# Side-chain swaps in a nanobody against an OmpR/PhoB-type domain

The target was an OmpR/PhoB-type domain-containing protein from the Microgenomates group.

Target sequence: MDQQTLLTIGKRLKELEKLFNNLSIADINNQSKLRGKNKILLDHFENNKSKIINKDEIAEIIWDNPDVTDWAINQVISRFRKKLKKLGINPKRLETINNRGYMWN

Starting nanobody, numbered sequentially along the chain: QVQLQESGGGLVQAGGSLRLSCAASGTIARVRFSGWYRQAPGKQREWVAGILRRGRIDYADFVKGRFTISRDNAKNTVFLQMNSLKPEDTAVYYCNRLIPLGGRYYRPWGKGTQVTVSS

Co-folded model of the target and the binder:
Amino acid sequence: MDQQTLLTIGKRLKELEKLFNNLSIADINNQSKLRGKNKILLDHFENNKSKIINKDEIAEIIWDNPDVTDWAINQVISRFRKKLKKLGINPKRLETINNRGYMWN
Amino acid sequence: QVQLQESGGGLVQAGGSLRLSCAASGTIARVRFSGWYRQAPGKQREWVAGILRRGRIDYADFVKGRFTISRDNAKNTVFLQMNSLKPEDTAVYYCNRLIPLGGRYYRPWGKGTQVTVSS
């Protein structure tokens, strides 16, 4: 097996890993393994991939209140990332965009 | 259950305008978010515009200045006014909403309306 074939196999394995992660998210949603705020967040991020979602939007979708403190929003996001890790979903899929908000990849 | 239906699509020449509507059947009291999305053949669905319950509006960069989202809460309808249309805007346009219900949430999607912009 030549070196180019090994590189191609490596690229395909990474692609399959990404597809598996997407299937795992669909399975979690279908089985209601997430509840409350974490379910709202995952659903919203999944439907708005690559959109930068600012903290005011998070405050409105979670509390119907754009005036929620940054500390409370940060805590909800921190708990969400911990829950993702427990479910086997890479928490780095939720990227913090400094001074702008969050983006789900 | 809540069902969404998009309308107002069609064939239009570049530079033209269309106004899309997203009507909801059933009672919707506390919609947190309403969004417009589009999907061209062979591409992933992408967000276009959104409006939060309290009126905050945001647009994707590729439509800023050309599209305007609005709503009529009495008619349970969200609109997308599309001006200065380009062939690149050709897609099926979908709406969804985020609806809280007794500590649960669901996100119904419409069936979509085709927009075709000819050069």

All structures and binding effects here were computed, and only experiments could confirm them.

## 1. Position 52

The first variant changed the nanobody's leucine 52 to phenylalanine in CDR2, where leucine had rested against Glu57 and Glu60 on a target helix. The predicted effect was negative, and the starting design was kept. No reliable bound structure emerged, leaving the cause unknown.

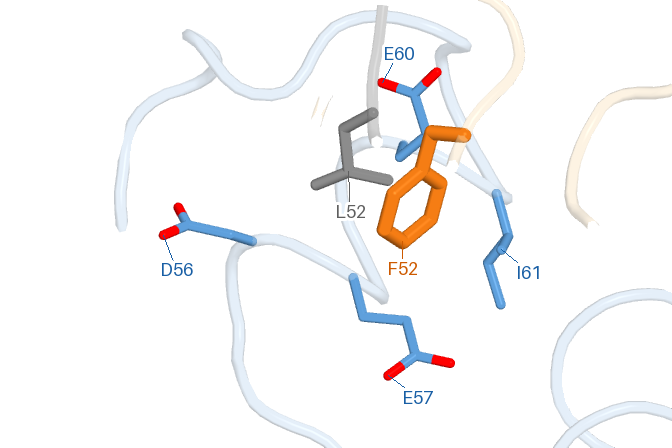
Leucine 52 to phenylalanine near target Glu57, Glu60 and Ile61, with the old side chain gray, the new one orange and target residues blue. These views use one predicted model apiece and draw its polar contacts as dashes; the text counts only contacts that most of the models share.

## 2. Positions 52 and 107

Leucine 52 to tyrosine was paired with arginine 107 to aspartate. In CDR3, Arg107 had formed a salt bridge with target Asp43, hydrogen-bonded to His44 and lain against Asn47. The pair was predicted to weaken binding, and the complex was uncertain. An aspartate facing the target's Asp43 may have turned attraction into repulsion.

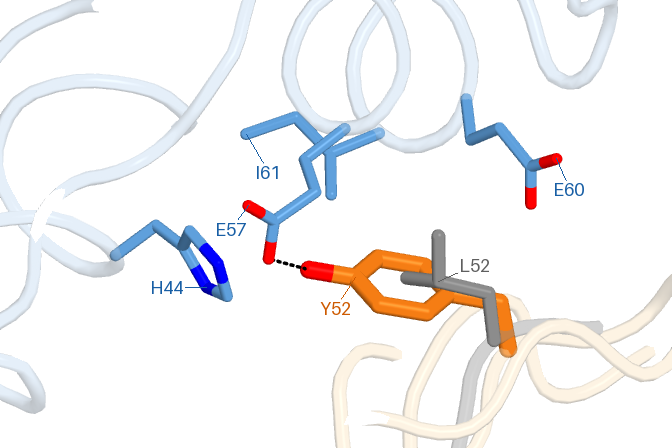
Leucine 52 to tyrosine near target Glu57, Glu60 and Ile61.

## 3. Position 33

The swap of phenylalanine 33 to tryptophan enlarged a CDR1 ring that had leaned on target His44. Its predicted effect was negative. The nanobody could not be placed reliably, but the fused rings may have been too broad for this site.

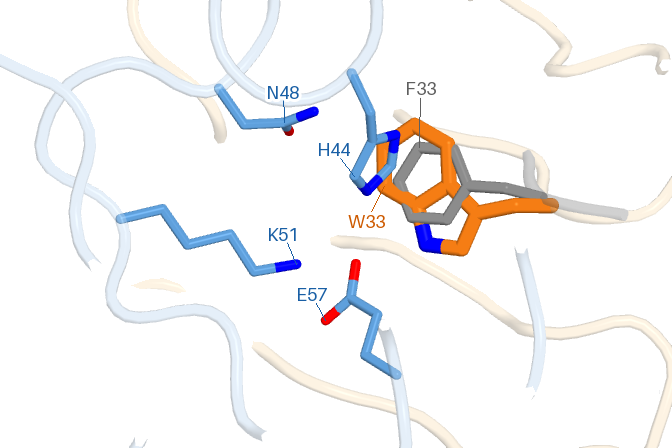
Phenylalanine 33 to tryptophan, overlaid on the earlier complex, near target His44 and Asn48.

## 4. Positions 33 and 53

Phenylalanine 33 to leucine came with arginine 53 to valine in CDR2. The ring had touched target His44, and the arginine had formed a salt bridge with Asp64 in a target loop. Together the swaps were predicted to weaken binding. The new contacts were uncertain, and losing either the flat ring or the charge could have been responsible.

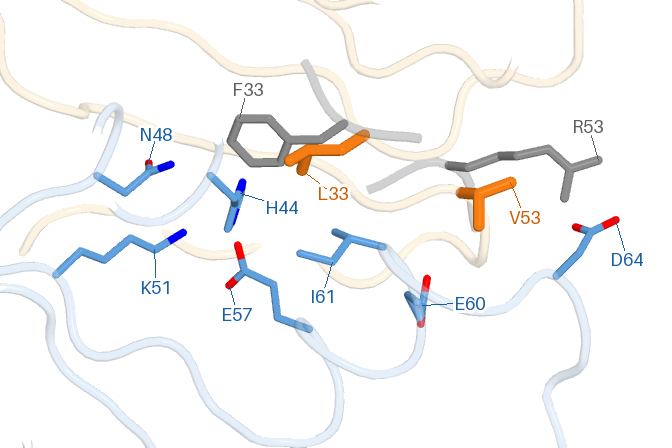
Phenylalanine 33 to leucine and arginine 53 to valine near target His44 and Asp64.

## 5. Positions 96 and 107

This variant combined asparagine 96 to valine with arginine 107 to leucine, both in CDR3. Asn96 had only grazed target Asn47, whereas Arg107 had engaged target Asp43, His44 and Asn47. The predicted effect was negative, with no dependable model of the complex. Leucine's inability to form arginine's polar bonds was one plausible cause.

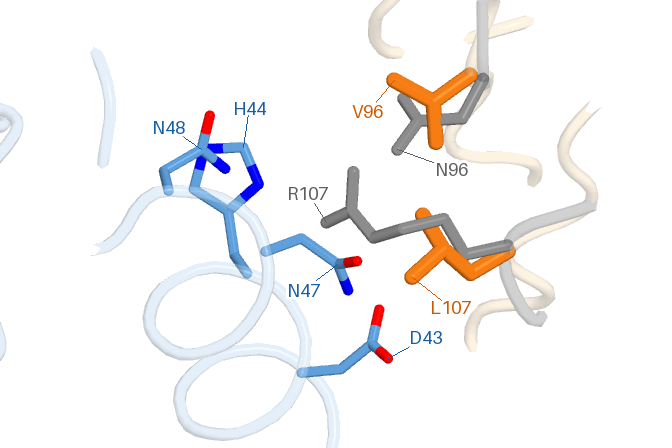
Arginine 107 to leucine and asparagine 96 to valine, overlaid on the earlier complex, near target Asp43, His44 and Asn47.

## 6. Positions 32, 53 and 105

The swaps were arginine 32 to asparagine in CDR1, arginine 53 to leucine, and tyrosine 105 to serine in CDR3. The old residues had contacted target Ile61, Asp64 and Ile40, respectively. The combination was predicted to weaken binding and gave no clear docking arrangement. Removing positive charge near an acidic surface may have contributed.

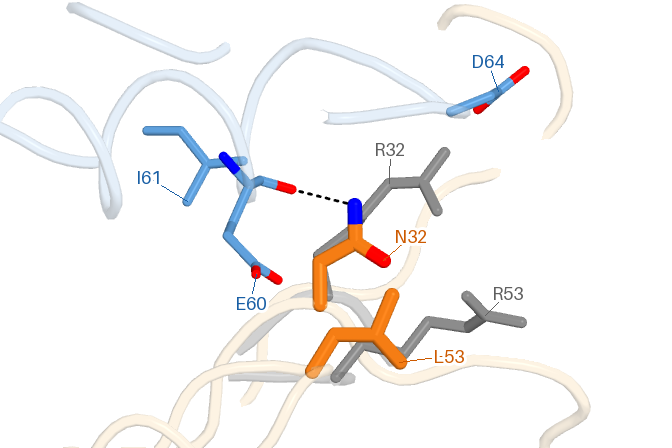
Arginine 32 to asparagine and arginine 53 to leucine near target Glu60, Ile61 and Asp64.

## 7. Position 53

On its own, arginine 53 to glutamate reversed the charge that had paired with target Asp64. The predicted effect was negative. Although the bound structure was unresolved, repulsion between the acids was a likely reason, and the earlier valine and leucine variants also fitted a preference for positive charge here.

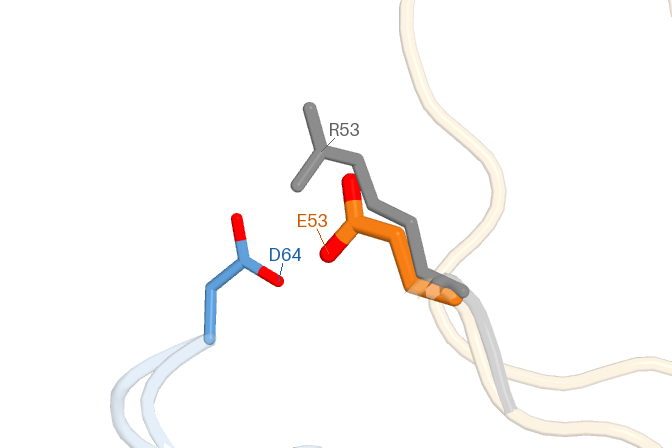
Arginine 53 to glutamate, overlaid on the earlier complex, near target Asp64.

## 8. Positions 54 and 98

Arginine 54 to tyrosine in CDR2 accompanied leucine 98 to aspartate in CDR3. Arg54 had touched target Glu60 and Pro66 and hydrogen-bonded to the Asp64 backbone, while Leu98 had sat against target Ile61. This variant was predicted to weaken binding, and its interface remained uncertain. Burying a charge against isoleucine is usually costly, though either swap could have mattered.

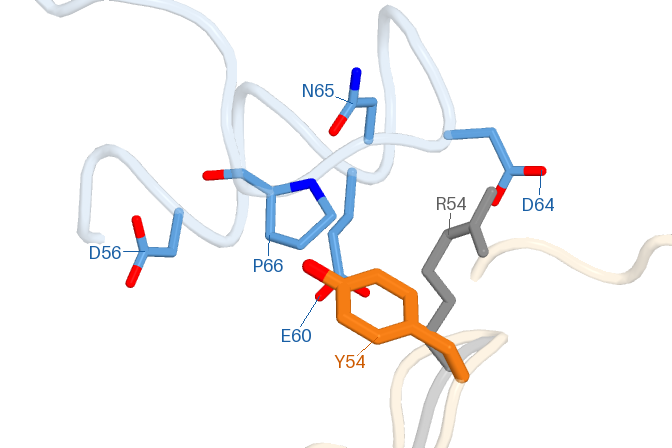
Arginine 54 to tyrosine, overlaid on the earlier complex, near target Glu60, Asp64 and Pro66.

## 9. Positions 33 and 53

Phenylalanine 33 to glutamate and arginine 53 to glutamate replaced the partners of target His44 and Asp64. The predicted effect was negative, and no trustworthy complex formed. The swap at 53 had already been unfavorable alone, so little could be learned about position 33.

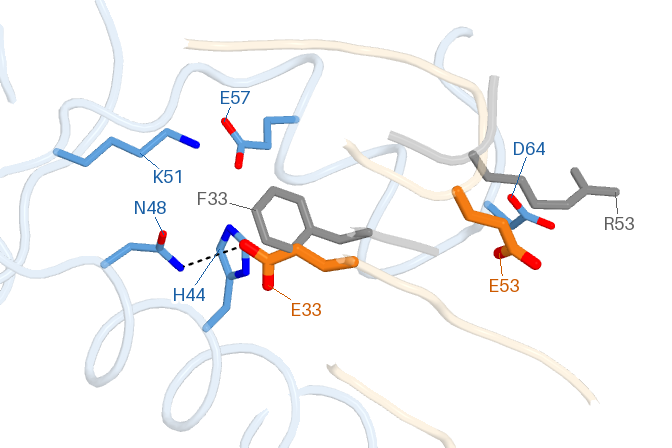
Phenylalanine 33 to glutamate and arginine 53 to glutamate near target His44 and Asp64.

## 10. Positions 33, 96 and 105

Phenylalanine 33 to isoleucine, asparagine 96 to tyrosine and tyrosine 105 to lysine altered residues beside target His44, Asn47 and Ile40, respectively. They were jointly predicted to weaken binding. With the nanobody's placement in doubt, the loss could not be traced to any one swap.

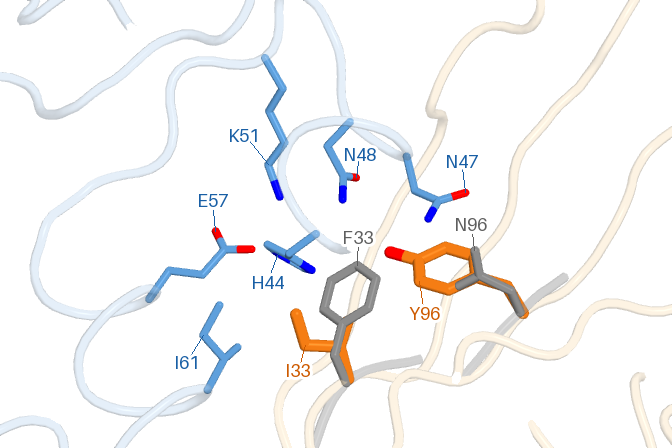
Phenylalanine 33 to isoleucine and asparagine 96 to tyrosine, overlaid on the earlier complex, near target His44 and Asn47.

## 11. Position 52

Leucine 52 to lysine put a positive charge where leucine had met target Glu57 and Glu60. The predicted effect was negative, and no reliable contacts could be assigned. The site may have valued nonpolar contact with the glutamates' carbon chains more than an opposite charge.

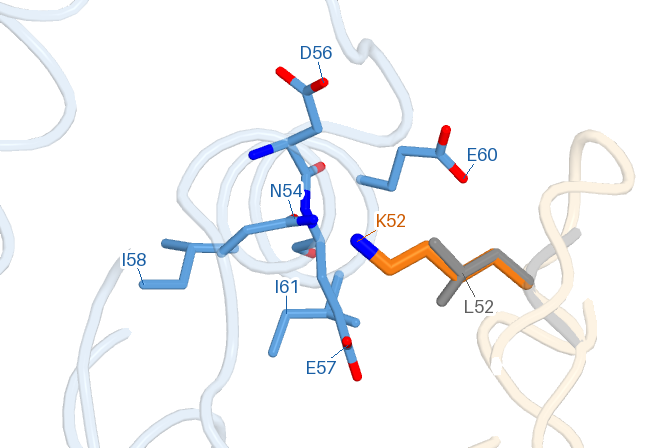
Leucine 52 to lysine, overlaid on the earlier complex, near target Glu57, Glu60 and Ile61.

## 12. Positions 54, 98 and 107

This variant carried arginine 54 to serine, leucine 98 to isoleucine and arginine 107 to tyrosine. The old residues had contacted the target around Asp64, Ile61 and Asp43, respectively. The swaps were predicted to weaken binding, with no settled arrangement of the partners. Losing the arginines' reach and polar bonds was a possible explanation.

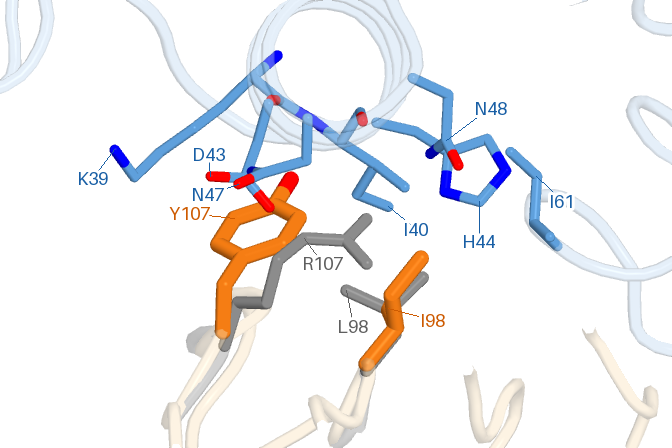
Arginine 107 to tyrosine and leucine 98 to isoleucine, overlaid on the earlier complex, near target Asp43, His44 and Ile61.

## 13. Positions 32 and 107

Arginine 32 to tyrosine and arginine 107 to histidine changed the partners of target Ile61 and Asp43. The predicted effect was negative and the complex uncertain, so the starting nanobody remained the best design so far. Histidine, shorter and mostly neutral, was probably a poor substitute in the salt bridge, although it was not tested alone.

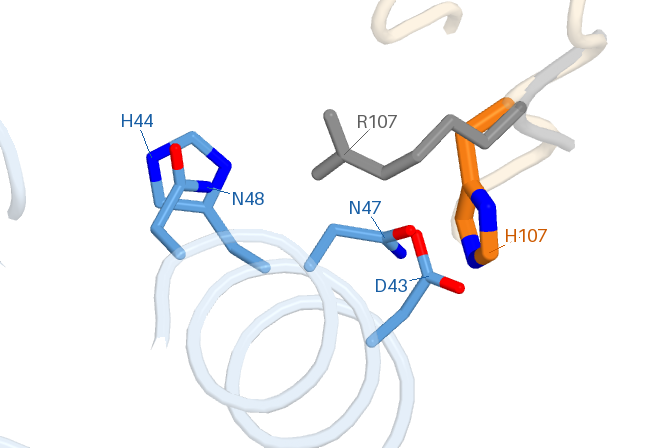
Arginine 107 to histidine, overlaid on the earlier complex, near target Asp43, His44 and Asn47.

## 14. Positions 104 and 105

In CDR3, arginine 104 to glutamate was combined with tyrosine 105 to tryptophan. Arg104 had lain close to the target's similarly charged Arg35, and Tyr105 had rested on target Ile40.

The pair was predicted to strengthen binding greatly and became the best design so far. Trp105 touched target Lys39 as well as Ile40, and the nanobody's Leu98 also reached Ile40. Glu104 had no stable partner, so any benefit from it probably came from relieving repulsion. The contributions of charge and packing could not be separated.

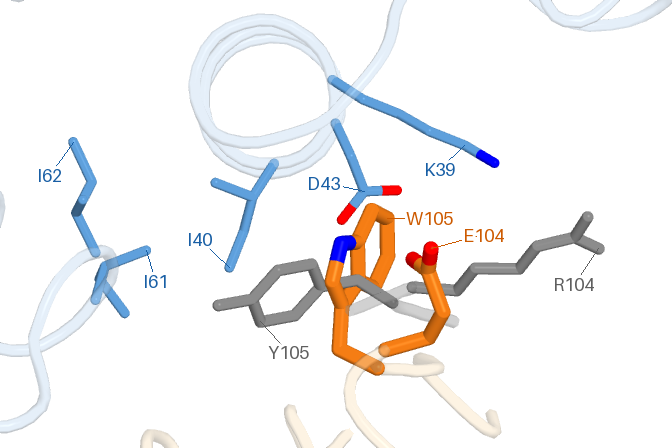
Tyrosine 105 to tryptophan and arginine 104 to glutamate near target Lys39, Ile40 and Asp43.

## 15. Positions 32 and 52

Arginine 32 to leucine and leucine 52 to lysine were made in that new design. There, Arg32 had hydrogen-bonded to the backbone of target Ile61, and Leu52 still lay against target Glu57 and Glu60. The predicted effect was strongly negative, and both swaps were dropped. No credible complex emerged, but leucine's side chain could not have kept the hydrogen bond, and Lys52 had already been unfavorable alone.

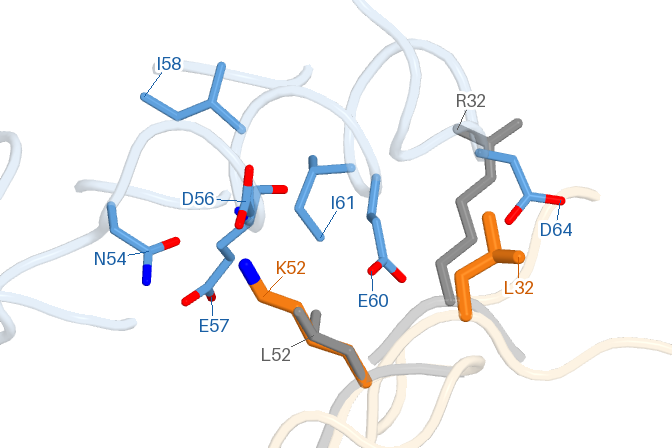
Leucine 52 to lysine and arginine 32 to leucine, overlaid on the earlier complex, near target Glu57, Glu60 and Ile61.

## 16. Position 33

Phenylalanine 33 to tyrosine added a hydroxyl to the ring beside target His44. The swap was predicted to strengthen binding and was carried forward.

Tyr33 kept the His44 contact and gained a hydrogen bond to target Asn48, although the nanobody's Leu98 lost touch with target Ile40. Tyrosine probably suited the site because it added a polar bond while preserving the ring's shape, which tryptophan, leucine, isoleucine and glutamate had not done.

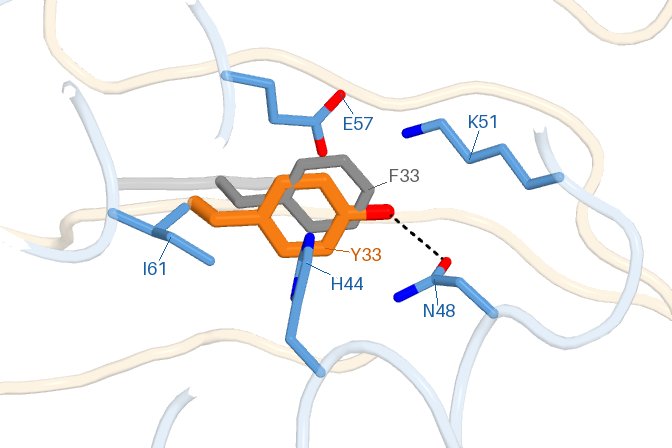
Phenylalanine 33 to tyrosine near target His44 and Asn48.

## 17. Positions 52 and 105

Leucine 52 to phenylalanine returned, now with tryptophan 105 to alanine. In the best design so far, leucine had touched target Glu57 and Glu60, and tryptophan had touched target Ile40. The predicted effect was positive, and both swaps were kept.

Phe52 extended its contacts to target Ile61, while Ala105 sat against target Lys39, Ile40 and Asp43. The nanobody's Pro100 and Arg56 gained contact with target Ile40 and Glu60, respectively. Against this, its Tyr33 and Arg54 lost their hydrogen bonds, and its Asp58 came near the target's similarly charged Glu57. The small alanine may have let CDR3 settle closer. Because Phe52 alone had been unfavorable in the starting design, its effect apparently depended on the other swaps.

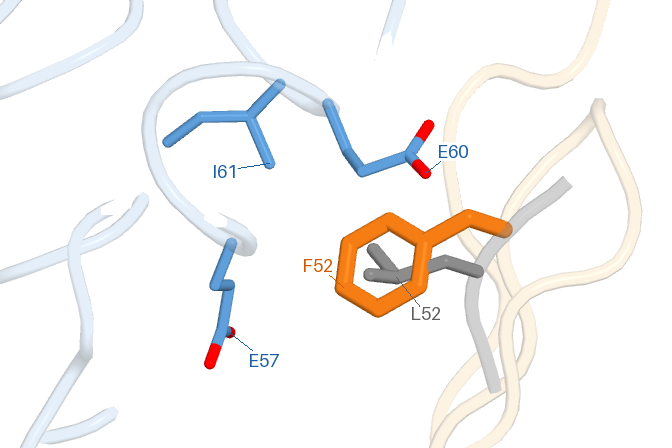
Leucine 52 to phenylalanine near target Glu57, Glu60 and Ile61.

## 18. Positions 58, 100 and 101

Aspartate 58 to isoleucine in CDR2 joined proline 100 to isoleucine and leucine 101 to isoleucine in CDR3. Asp58 had been close to target Glu57, Pro100 had touched target Ile40, and Leu101 had lacked a lasting partner. The set was predicted to strengthen binding and was retained.

Ile58 only brushed target Lys51 and Glu57, Ile100 kept the Ile40 contact, and Ile101 remained unengaged. The nanobody's Glu104 gained a salt bridge to target Lys39, and its Arg56 exchanged one with target Asp56 for one with Glu60. Its Phe52 and Arg54 lost contact with target Ile61 and Asp64, respectively. Relief of repulsion at position 58 may have helped, but no swap was isolated.

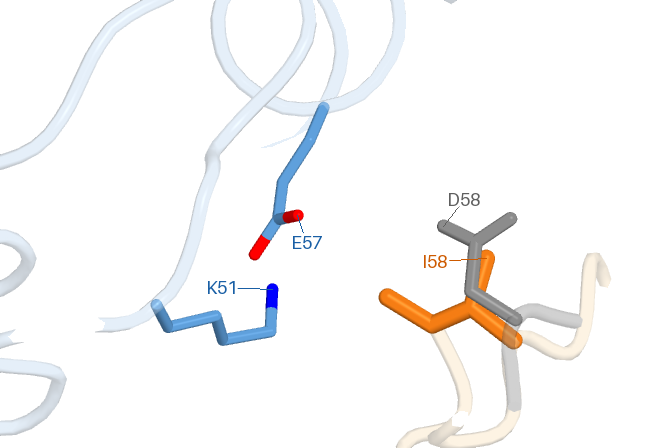
Aspartate 58 to isoleucine near target Lys51 and Glu57.

## The resulting design

Variant 18 was the best overall, with a confidently modelled interface and predicted binding far stronger than at the start. It carried the new residues Tyr33, Phe52, Ile58, Ile100, Ile101, Glu104 and Ala105.

Final sequence: QVQLQESGGGLVQAGGSLRLSCAASGTIARVRYSGWYRQAPGKQREWVAGIFRRGRIIYADFVKGRFTISRDNAKNTVFLQMNSLKPEDTAVYYCNRLIIIGGEAYRPWGKGTQVTVSS

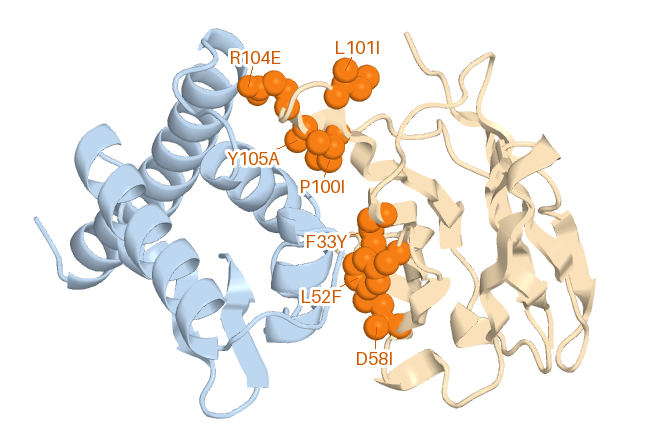
The whole final complex, with the target pale blue, the nanobody pale orange and side chains that differ from the start as orange spheres.

## What the predictions favored

The predictions favored charges matched to each patch of the target. Nanobody Arg32 and Arg53 paired with target Asp64, Arg56 with Glu60, and Arg107 with Asp43. Every variant replacing Arg32, Arg53 or Arg107 fared worse, though only position 53 was changed alone. The target's basic Arg35 and Lys39 instead suited an acid, and both formed salt bridges with Glu104 in the final model.

Between these charges, the models favored close packing: tyrosine at 33 against target His44, phenylalanine at 52 in the final context against Glu57 and Glu60, leucine at 98 against Ile61, and isoleucine at 100 and alanine at 105 against Ile40. The framework's Tyr37, Trp47 and Trp109, never varied, met target Asn48, Lys51 and Asn47, respectively.

The predictions argued against tryptophan at 33, lysine at 52 and glutamate at 53, and more tentatively against a base at 104 or an acid at 58, where each faced a like charge on the target.